# Mutating an antibody Fv against a bacterial 3'-5' exonuclease

The starting design is an antibody Fv facing a 3'-5' exonuclease from the Terrabacteria group, possibly just one domain of it.

Target: MENFGRYLNVIDVEATCWEGAPPPGQVNEIIEVGLCVVDTVTRQRVGRHRLLVRPERSEVSEFCTRLTGWTPEDVRDGLSFAEACRVLEGEH

Starting design: VH: EVQLLESGGGLVQPGGSLRLSCAASGFLLFINPMSWVRQAPGKGLELVSDIKNSYRGGATYYSDSVKDRFTISRDDSKNTLYLQMNSLRAEDTAVYYCTVRHKRQLLYWGQGTLVTVSS VL: DIQLTQSPSSLSASVGDRVTITCRASQSIKDYGVDWLHWYQQKPGKAPKLLIYRVSNLQSGVPSRFSGSGSGTDFTLTISSLQPEDFATYYCQHSRSFPYTFGGGTKVEIK

Structure prediction before any mutation:
Amino acid sequence: MENFGRYLNVIDVEATCWEGAPPPGQVNEIIEVGLCVVDTVTRQRVGRHRLLVRPERSEVSEFCTRLTGWTPEDVRDGLSFAEACRVLEGEH
Amino acid sequence: EVQLLESGGGLVQPGGSLRLSCAASGFLLFINPMSWVRQAPGKGLELVSDIKNSYRGGATYYSDSVKDRFTISRDDSKNTLYLQMNSLRAEDTAVYYCTVRHKRQLLYWGQGTLVTVSS
Amino acid sequence: DIQLTQSPSSLSASVGDRVTITCRASQSIKDYGVDWLHWYQQKPGKAPKLLIYRVSNLQSGVPSRFSGSGSGTDFTLTISSLQPEDFATYYCQHSRSFPYTFGGGTKVEIK
């Protein structure tokens, strides 16, 4: 294992979603990336970041809002996916 | 661990000014909306100002009680939120909390800084 | 602006008691199919902390003796078995739209 220090990055995501199949022309897209940084020596969380990501090809449905807590209005303020990836690379 | 630390409170005369700061650690401010919430001694909570993430222009909100006297701002290179308070009045006396807003919730709170406005 | 009215403003109860606190909104706080009502706990000399979000979801680390319910304009926080560490003031808050407003608070004391 080539770890660049004592810290572990744990990533989770939320995405646009529907009760059934996506509407025509829409696909699941990431709307939030969570990063939790864990100190492997102390086994404690030392950082927590949540990056809101703007979907480009899909809308946040009411089902998605109930599930995630993100509204269509909220995600308009998000980073592009490419921008979010650059932020995560620069942080870790 | 996410931590928010407010500073800049103190005693000031009516009509005076103060600038509050909120330094964050373990959390990136520039990608999250932030708010200031105040609590007068023995009273409830009031959201006085909010600023959207600076990545998308940093649109601001002010309650009617502070509009045109207070200015919220953020310096994401320093991971710091500010509240410039001008034309202070006795009714502005409160503990001021810095908060991170996430999914329309006030998720992380600092410990607060006391502002006392009196002659 | 939406006003939130909490009751009672204070209460005294014994350890182990079931405690119920109500919050009524002056108008609907529903948006995008969600009731945007949250509960915060504030202990003396401390900042508030998020307890329950969107009516009934427990924030991480919150004991299961806390629960929330309601819809539309009427909401309830319940502590099923009051513990000594639950002495605090509890606030409801809506986030339907700005201004986000808080209820007046309910101070919970042990007899």

Every structure here is computed, as is every verdict on whether binding rises, falls or holds. Numbering is sequential along each chain. Binder residues are marked VH or VL, and unmarked residues are the target's.

In CDR-H3, VH H102 hydrogen-bonds to E32, VH K103 forms salt bridges with E14 and E32, and VH R104 pairs with E73. CDR-H1 rests on H49, L51, V87 and E91, while CDR-H2 meets D77, L79 and E83. VL touches the stretch from T65 to P72.

## Round 1: VL Y32W, V34M and R54G

Would these mutations tighten or loosen the grip on the target?

Result: Loosen it, the prediction says. In CDR-L1, VL W32 keeps T71 and P72 and adds E73, but VL M34 loses R66. In CDR-L2, glycine gives up the arginine's contact with G69. The losses may outweigh the larger ring's gain.

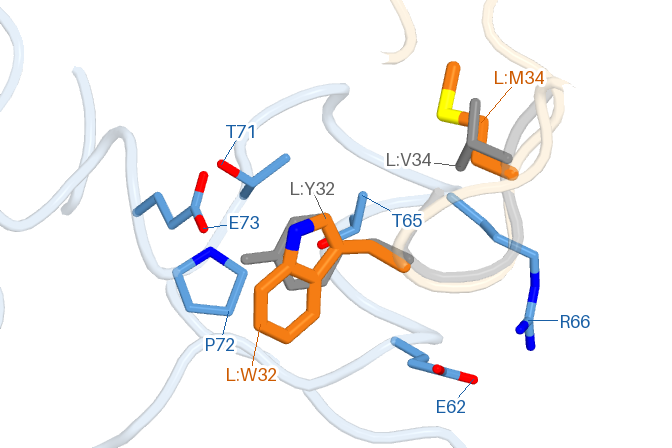
VL Y32W and V34M near T65, R66, T71, P72 and E73, with old side chains gray, new ones orange and target residues blue. Only one of the repeated predictions is pictured each time, with dashes for its possible hydrogen bonds; the text follows the consensus of the predictions, so the two can differ.

## Round 2: VH F30Y, R104S and Y108F

How does this set look for binding?

Result: Poor; predicted binding deteriorates. VH Y30 only grazes V87, where phenylalanine sat firmly, and VH F108 loses a faint contact with R48. Serine, short and neutral, cannot replace the VH R104 salt bridge to E73. VH H102 also loses its bond to E32, and new salt bridges from VH R56 to D74 and D77 apparently do not compensate.

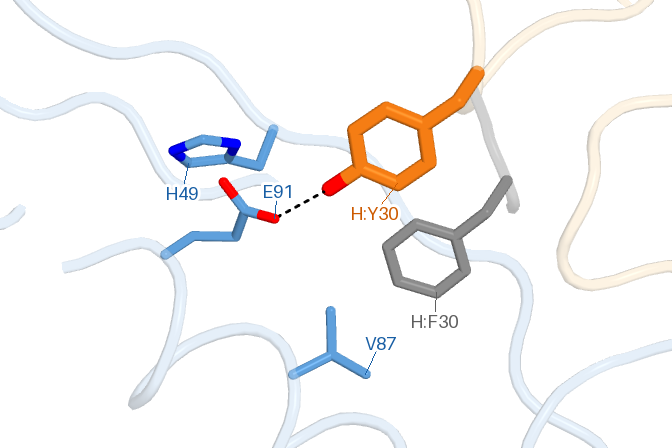
VH F30Y with H49, V87 and E91.

## Round 3: VH L28M and R104L, VL R54Q

How do these substitutions alter the interaction with the target?

Result: The predicted interaction is greatly diminished. No reliable placement emerges, so the new contacts are unknown. The mutations replace the leucine lying against H49 and E91 and remove two arginines, one paired with E73 and one touching G69.

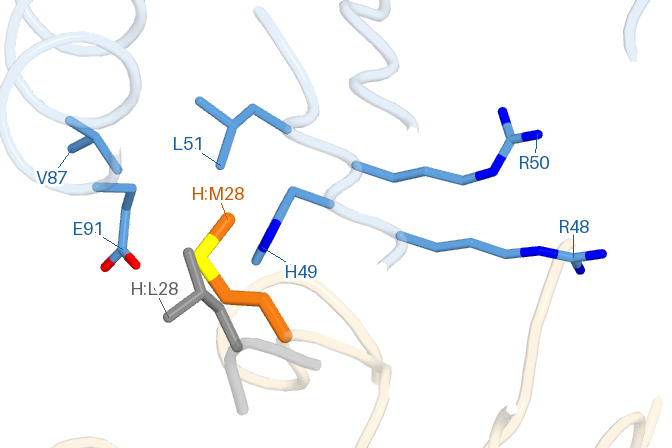
VH L28M with H49, E91 and neighboring target residues.

## Round 4: VH N32E and R104N, VL W36S

I'm worried these might wreck binding. Should I be?

Result: Yes, binding is predicted to worsen sharply. The model cannot dock this variant with confidence. VH N32 only brushed R50, but VH R104 supplied a salt bridge, and framework residue VL W36 covered T65, G69 and T71. Losing both a charge and a broad ring is a plausible cause.

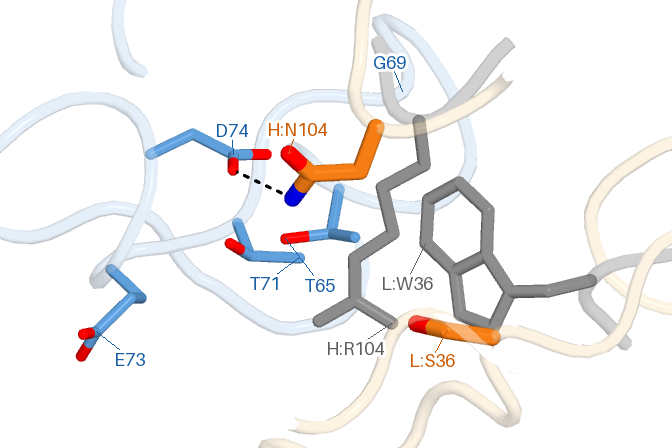
VH R104N and VL W36S with T65, G69, T71, E73 and D74.

## Round 5: VH K52N, Y55A and R56F

Does binding get worse or better with this CDR-H2 variant?

Result: Worse, most likely. VH N52 loses the lysine's salt bridge to D77. VH A55 loses the tyrosine's hydrogen bond to E83 and hardly reaches L79. VH F56 lies against R76, D77 and G78 and relieves a like-charge encounter with the target's R54, but drops a hydrogen bond to the R76 backbone. Removing two positive charges may suit this acidic patch poorly.

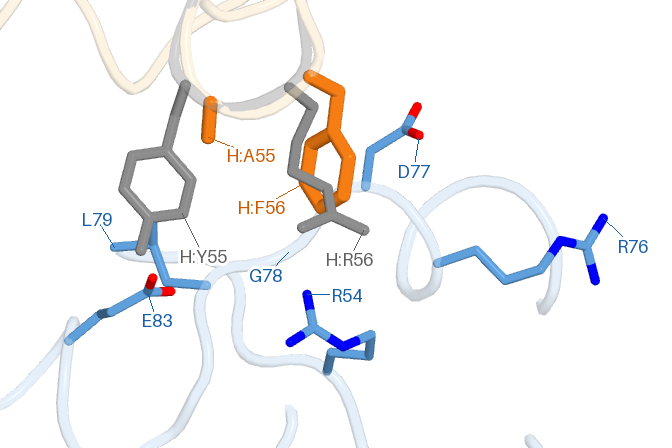
VH R56F and Y55A with R76, D77, G78, L79 and E83.

## Round 6: VH Y55R and R104Y, VL Y32I

Should this variant be considered a downgrade from the running best?

Result: Yes, a large predicted downgrade. Its position on the target is too uncertain to read contacts. It gives up tyrosines that met L79 and E83 on one side and T71 and P72 on the other, along with the charge facing E73.

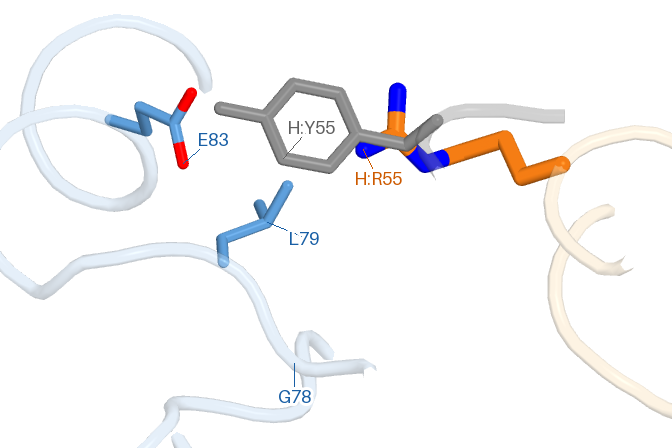
VH Y55R with G78, L79 and E83.

## Round 7: VH R104N, VL G33R and R54H

Would this trio tighten or loosen the grip?

Result: Loosen it greatly, by prediction. Again there is no dependable complex. VL G33 lay at the edge of E62 and R66, where arginine could crowd the surface, and the arginines that met E73 and G69 are gone. Every variant replacing VH R104 has fared worse, though none changes it alone.

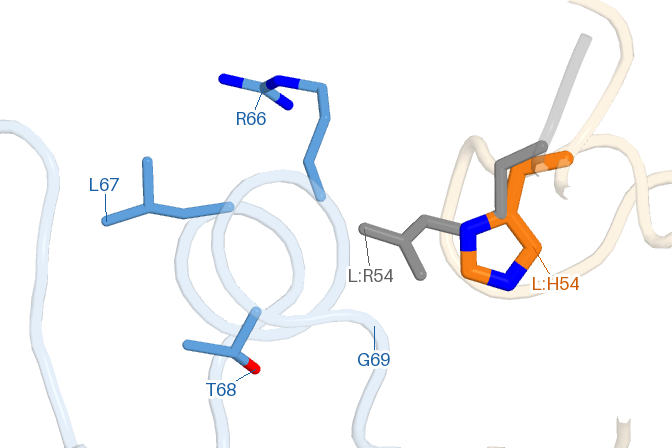
VL R54H with R66, L67, T68 and G69.

## Round 8: VH F27G and R56K, VL W36R

How does this combination look for binding?

Result: Poor; computed binding declines. VH G27 skims R48 and H49 much as phenylalanine did. VH K56 stays near the target's R54 but loses the R76 backbone bond. VL R36 trades the tryptophan's broad contact for a hydrogen bond to the G69 backbone, probably a weak substitute. VH R104 shifts from E73 to D74 and T71.

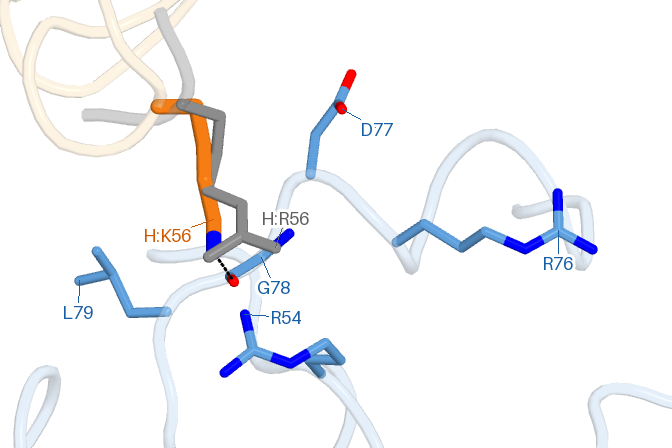
VH R56K with the target's R54, R76 and D77.

## Round 9: VH F27Y and Y55W, VL R54G

How do these mutations alter the interaction?

Result: It is greatly diminished in the prediction. VH Y27 settles against R48, and VH W55 keeps L79 while swapping the E83 hydrogen bond for one to the D77 backbone. VL G54 loses G69. Elsewhere, VH K103 loses its salt bridge to E32, which may help explain so large a drop.

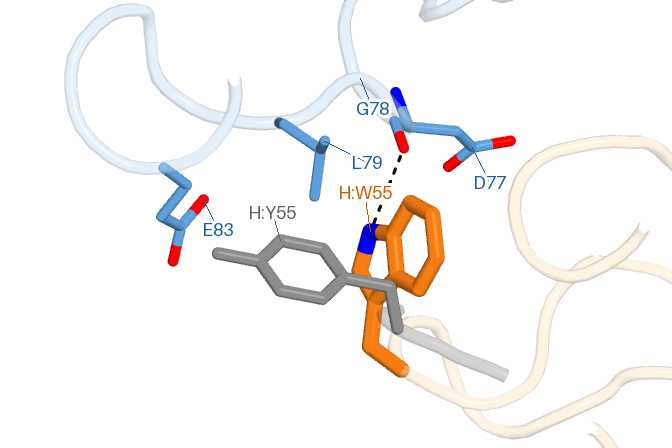
VH Y55W with D77, G78, L79 and E83.

## Round 10: VH N53I, Y55N and H102Y

Should I worry that these will wreck binding?

Result: No, they are expected to enhance it. VH I53 loses the asparagine's bond to the D77 backbone, and VH N55 lets go of L79 and E83. VH Y102, however, keeps the E32 hydrogen bond and the contacts with R50 and W70, and now also presses against E32. Its larger ring may fill this site better, though the mutation is not tested alone. All three carry forward into the running best.

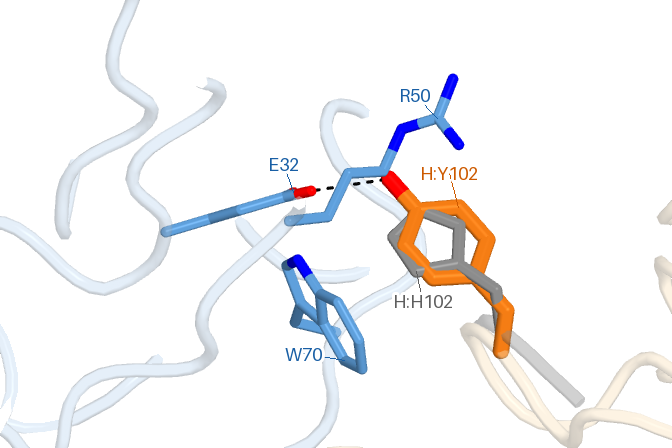
VH H102Y with E32, R50 and W70.

## Round 11: VH I31T, I53R and Y102D

Can you tell me whether binding gets worse or better here?

Result: Worse, most likely. VH T31 keeps L51 and adds a hydrogen bond to the R50 backbone, while VH R53 makes only glancing contacts. VH D102 loses everything the tyrosine held, plausibly because it is short and shares the negative charge of E32. The salt bridges from VH K103 to E14 and VH R104 to E73 also disappear.

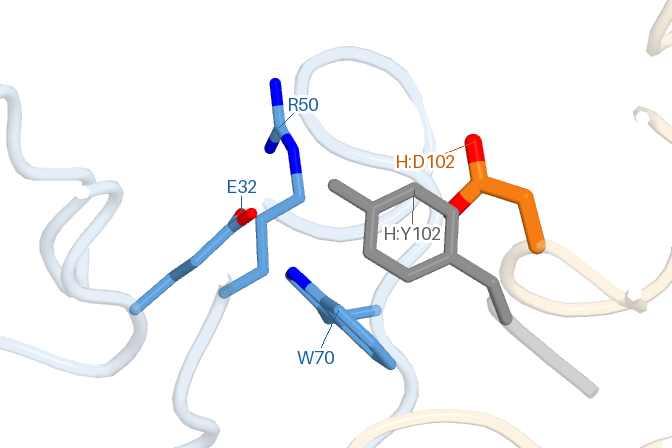
VH Y102D with E32, R50 and W70.

## Round 12: VH Q105R, L107E and Y108S

Is this CDR-H3 variant a downgrade from the running best?

Result: No, a predicted upgrade. VH L107 scarcely reached R50, whereas glutamate forms a salt bridge with it. That charge pairing may more than replace the hydrogen bond from VH Y108 to R50, which serine loses. VH position 105 has no lasting contact before or after. All three mutations join the running best.

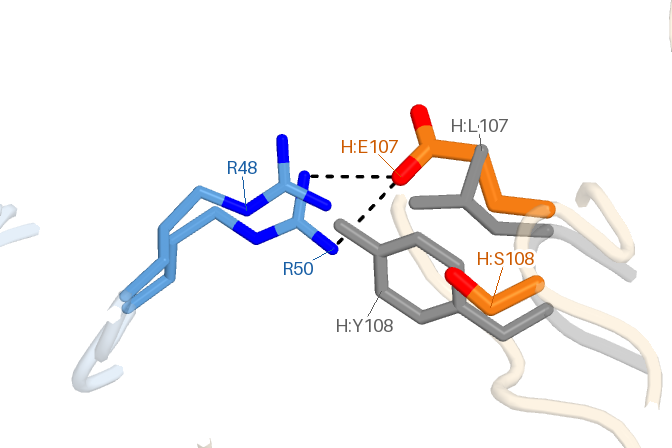
VH L107E and Y108S with R48 and R50.

## Round 13: VH F27T, VL Y32L and R54T

Would these tighten or loosen the grip?

Result: Loosen it, according to the model. VH T27 remains marginal beside R48 and H49. VL L32 keeps T71 but loses P72, a proline well suited to an aromatic partner, and VL T54 loses G69. VH R104 also parts from E73, although VH K52 picks it up.

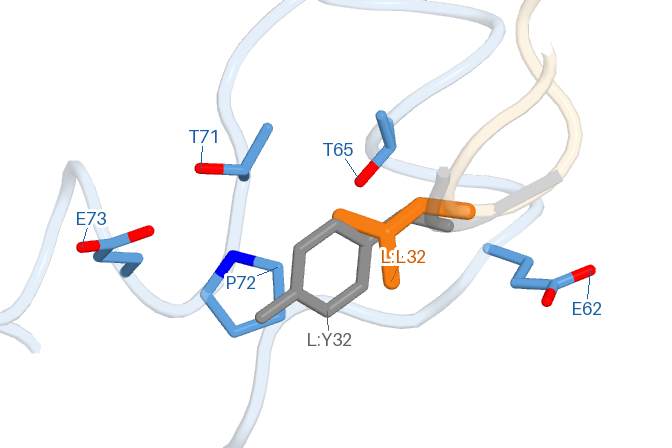
VL Y32L with T65, T71, P72 and E73.

## Round 14: VH L28F and S108A, VL Y32F

How does this group look for binding?

Result: Unremarkable, with predicted binding about the same. VH F28 covers H49 and E91 as leucine did, and VH A108 sheds only a faint touch on R48. VL F32 keeps T71 and P72 and adds T65 and E73, suggesting that the ring matters more than the hydroxyl. The running best stays as it is.

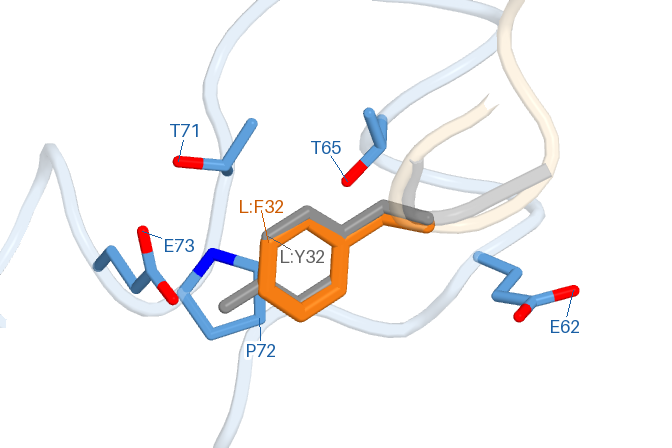
VL Y32F with T65, T71, P72 and E73.

## Round 15: VH F27L, VL K30S and D31K

How do these substitutions alter the interaction?

Result: The predicted interaction is enhanced. VH L27 withdraws from R48 and H49, VL position 30 stays out of contact, and VL K31 just reaches E73. Replacing a negative charge with a positive one near that glutamate may help. Elsewhere, VH R104 gains contact with D74 and VL Y32 with T65, while VH G26 loses its backbone bond to R48. These modest shifts do not clearly explain the gain. All three mutations are kept.

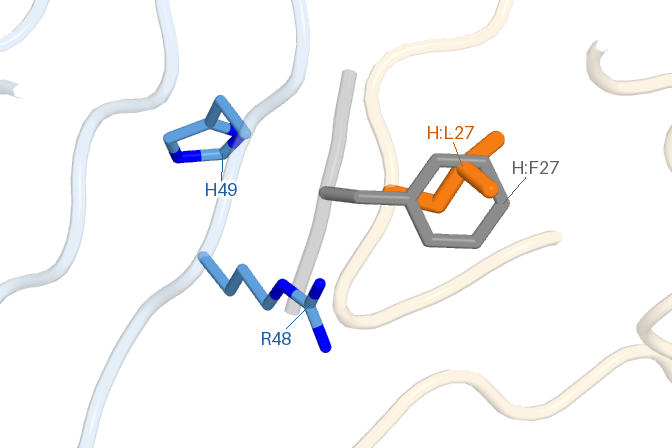
VH F27L with R48 and H49.

## What does this target want from a binder?

The overall best design combines the mutations of rounds 10, 12 and 15. It is predicted to bind far better than the start, with a confidently modelled interface.

Final design: VH: EVQLLESGGGLVQPGGSLRLSCAASGLLLFINPMSWVRQAPGKGLELVSDIKISNRGGATYYSDSVKDRFTISRDDSKNTLYLQMNSLRAEDTAVYYCTVRYKRRLESWGQGTLVTVSS VL: DIQLTQSPSSLSASVGDRVTITCRASQSISKYGVDWLHWYQQKPGKAPKLLIYRVSNLQSGVPSRFSGSGSGTDFTLTISSLQPEDFATYYCQHSRSFPYTFGGGTKVEIK

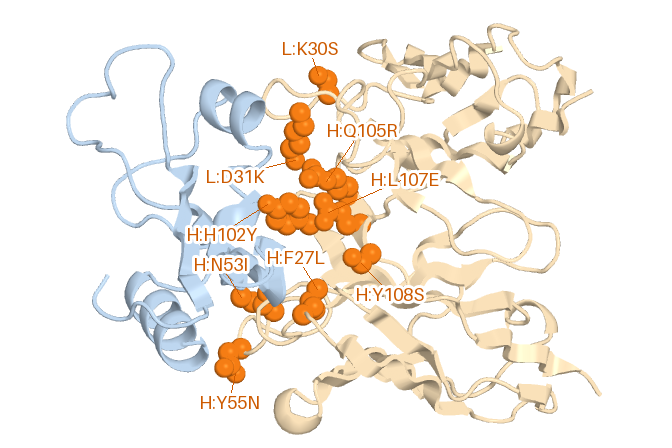
The whole final complex, with the target pale blue, the binder pale orange and side chains that differ from the start as orange spheres.

Since mutations always come in groups, each preference is an inference. In CDR-H3, the predictions favor tyrosine at VH 102 against E32, R50 and W70, lysine at VH 103 for E14 and E32, arginine at VH 104 for E73 and D74, and glutamate at VH 107 for R50.

Around that center, they favor hydrophobic side chains at VH 28, 30 and 31, and arginine at VH 56, which ends up paired with E83. Along T65 to P72, they favor tyrosine or phenylalanine at VL 32, valine at VL 34, tryptophan at VL 36 and arginine at VL 54.

They argue against replacing VH R104, VL W36 or VL R54, putting aspartate at VH 102, or stripping the positive charges from CDR-H2.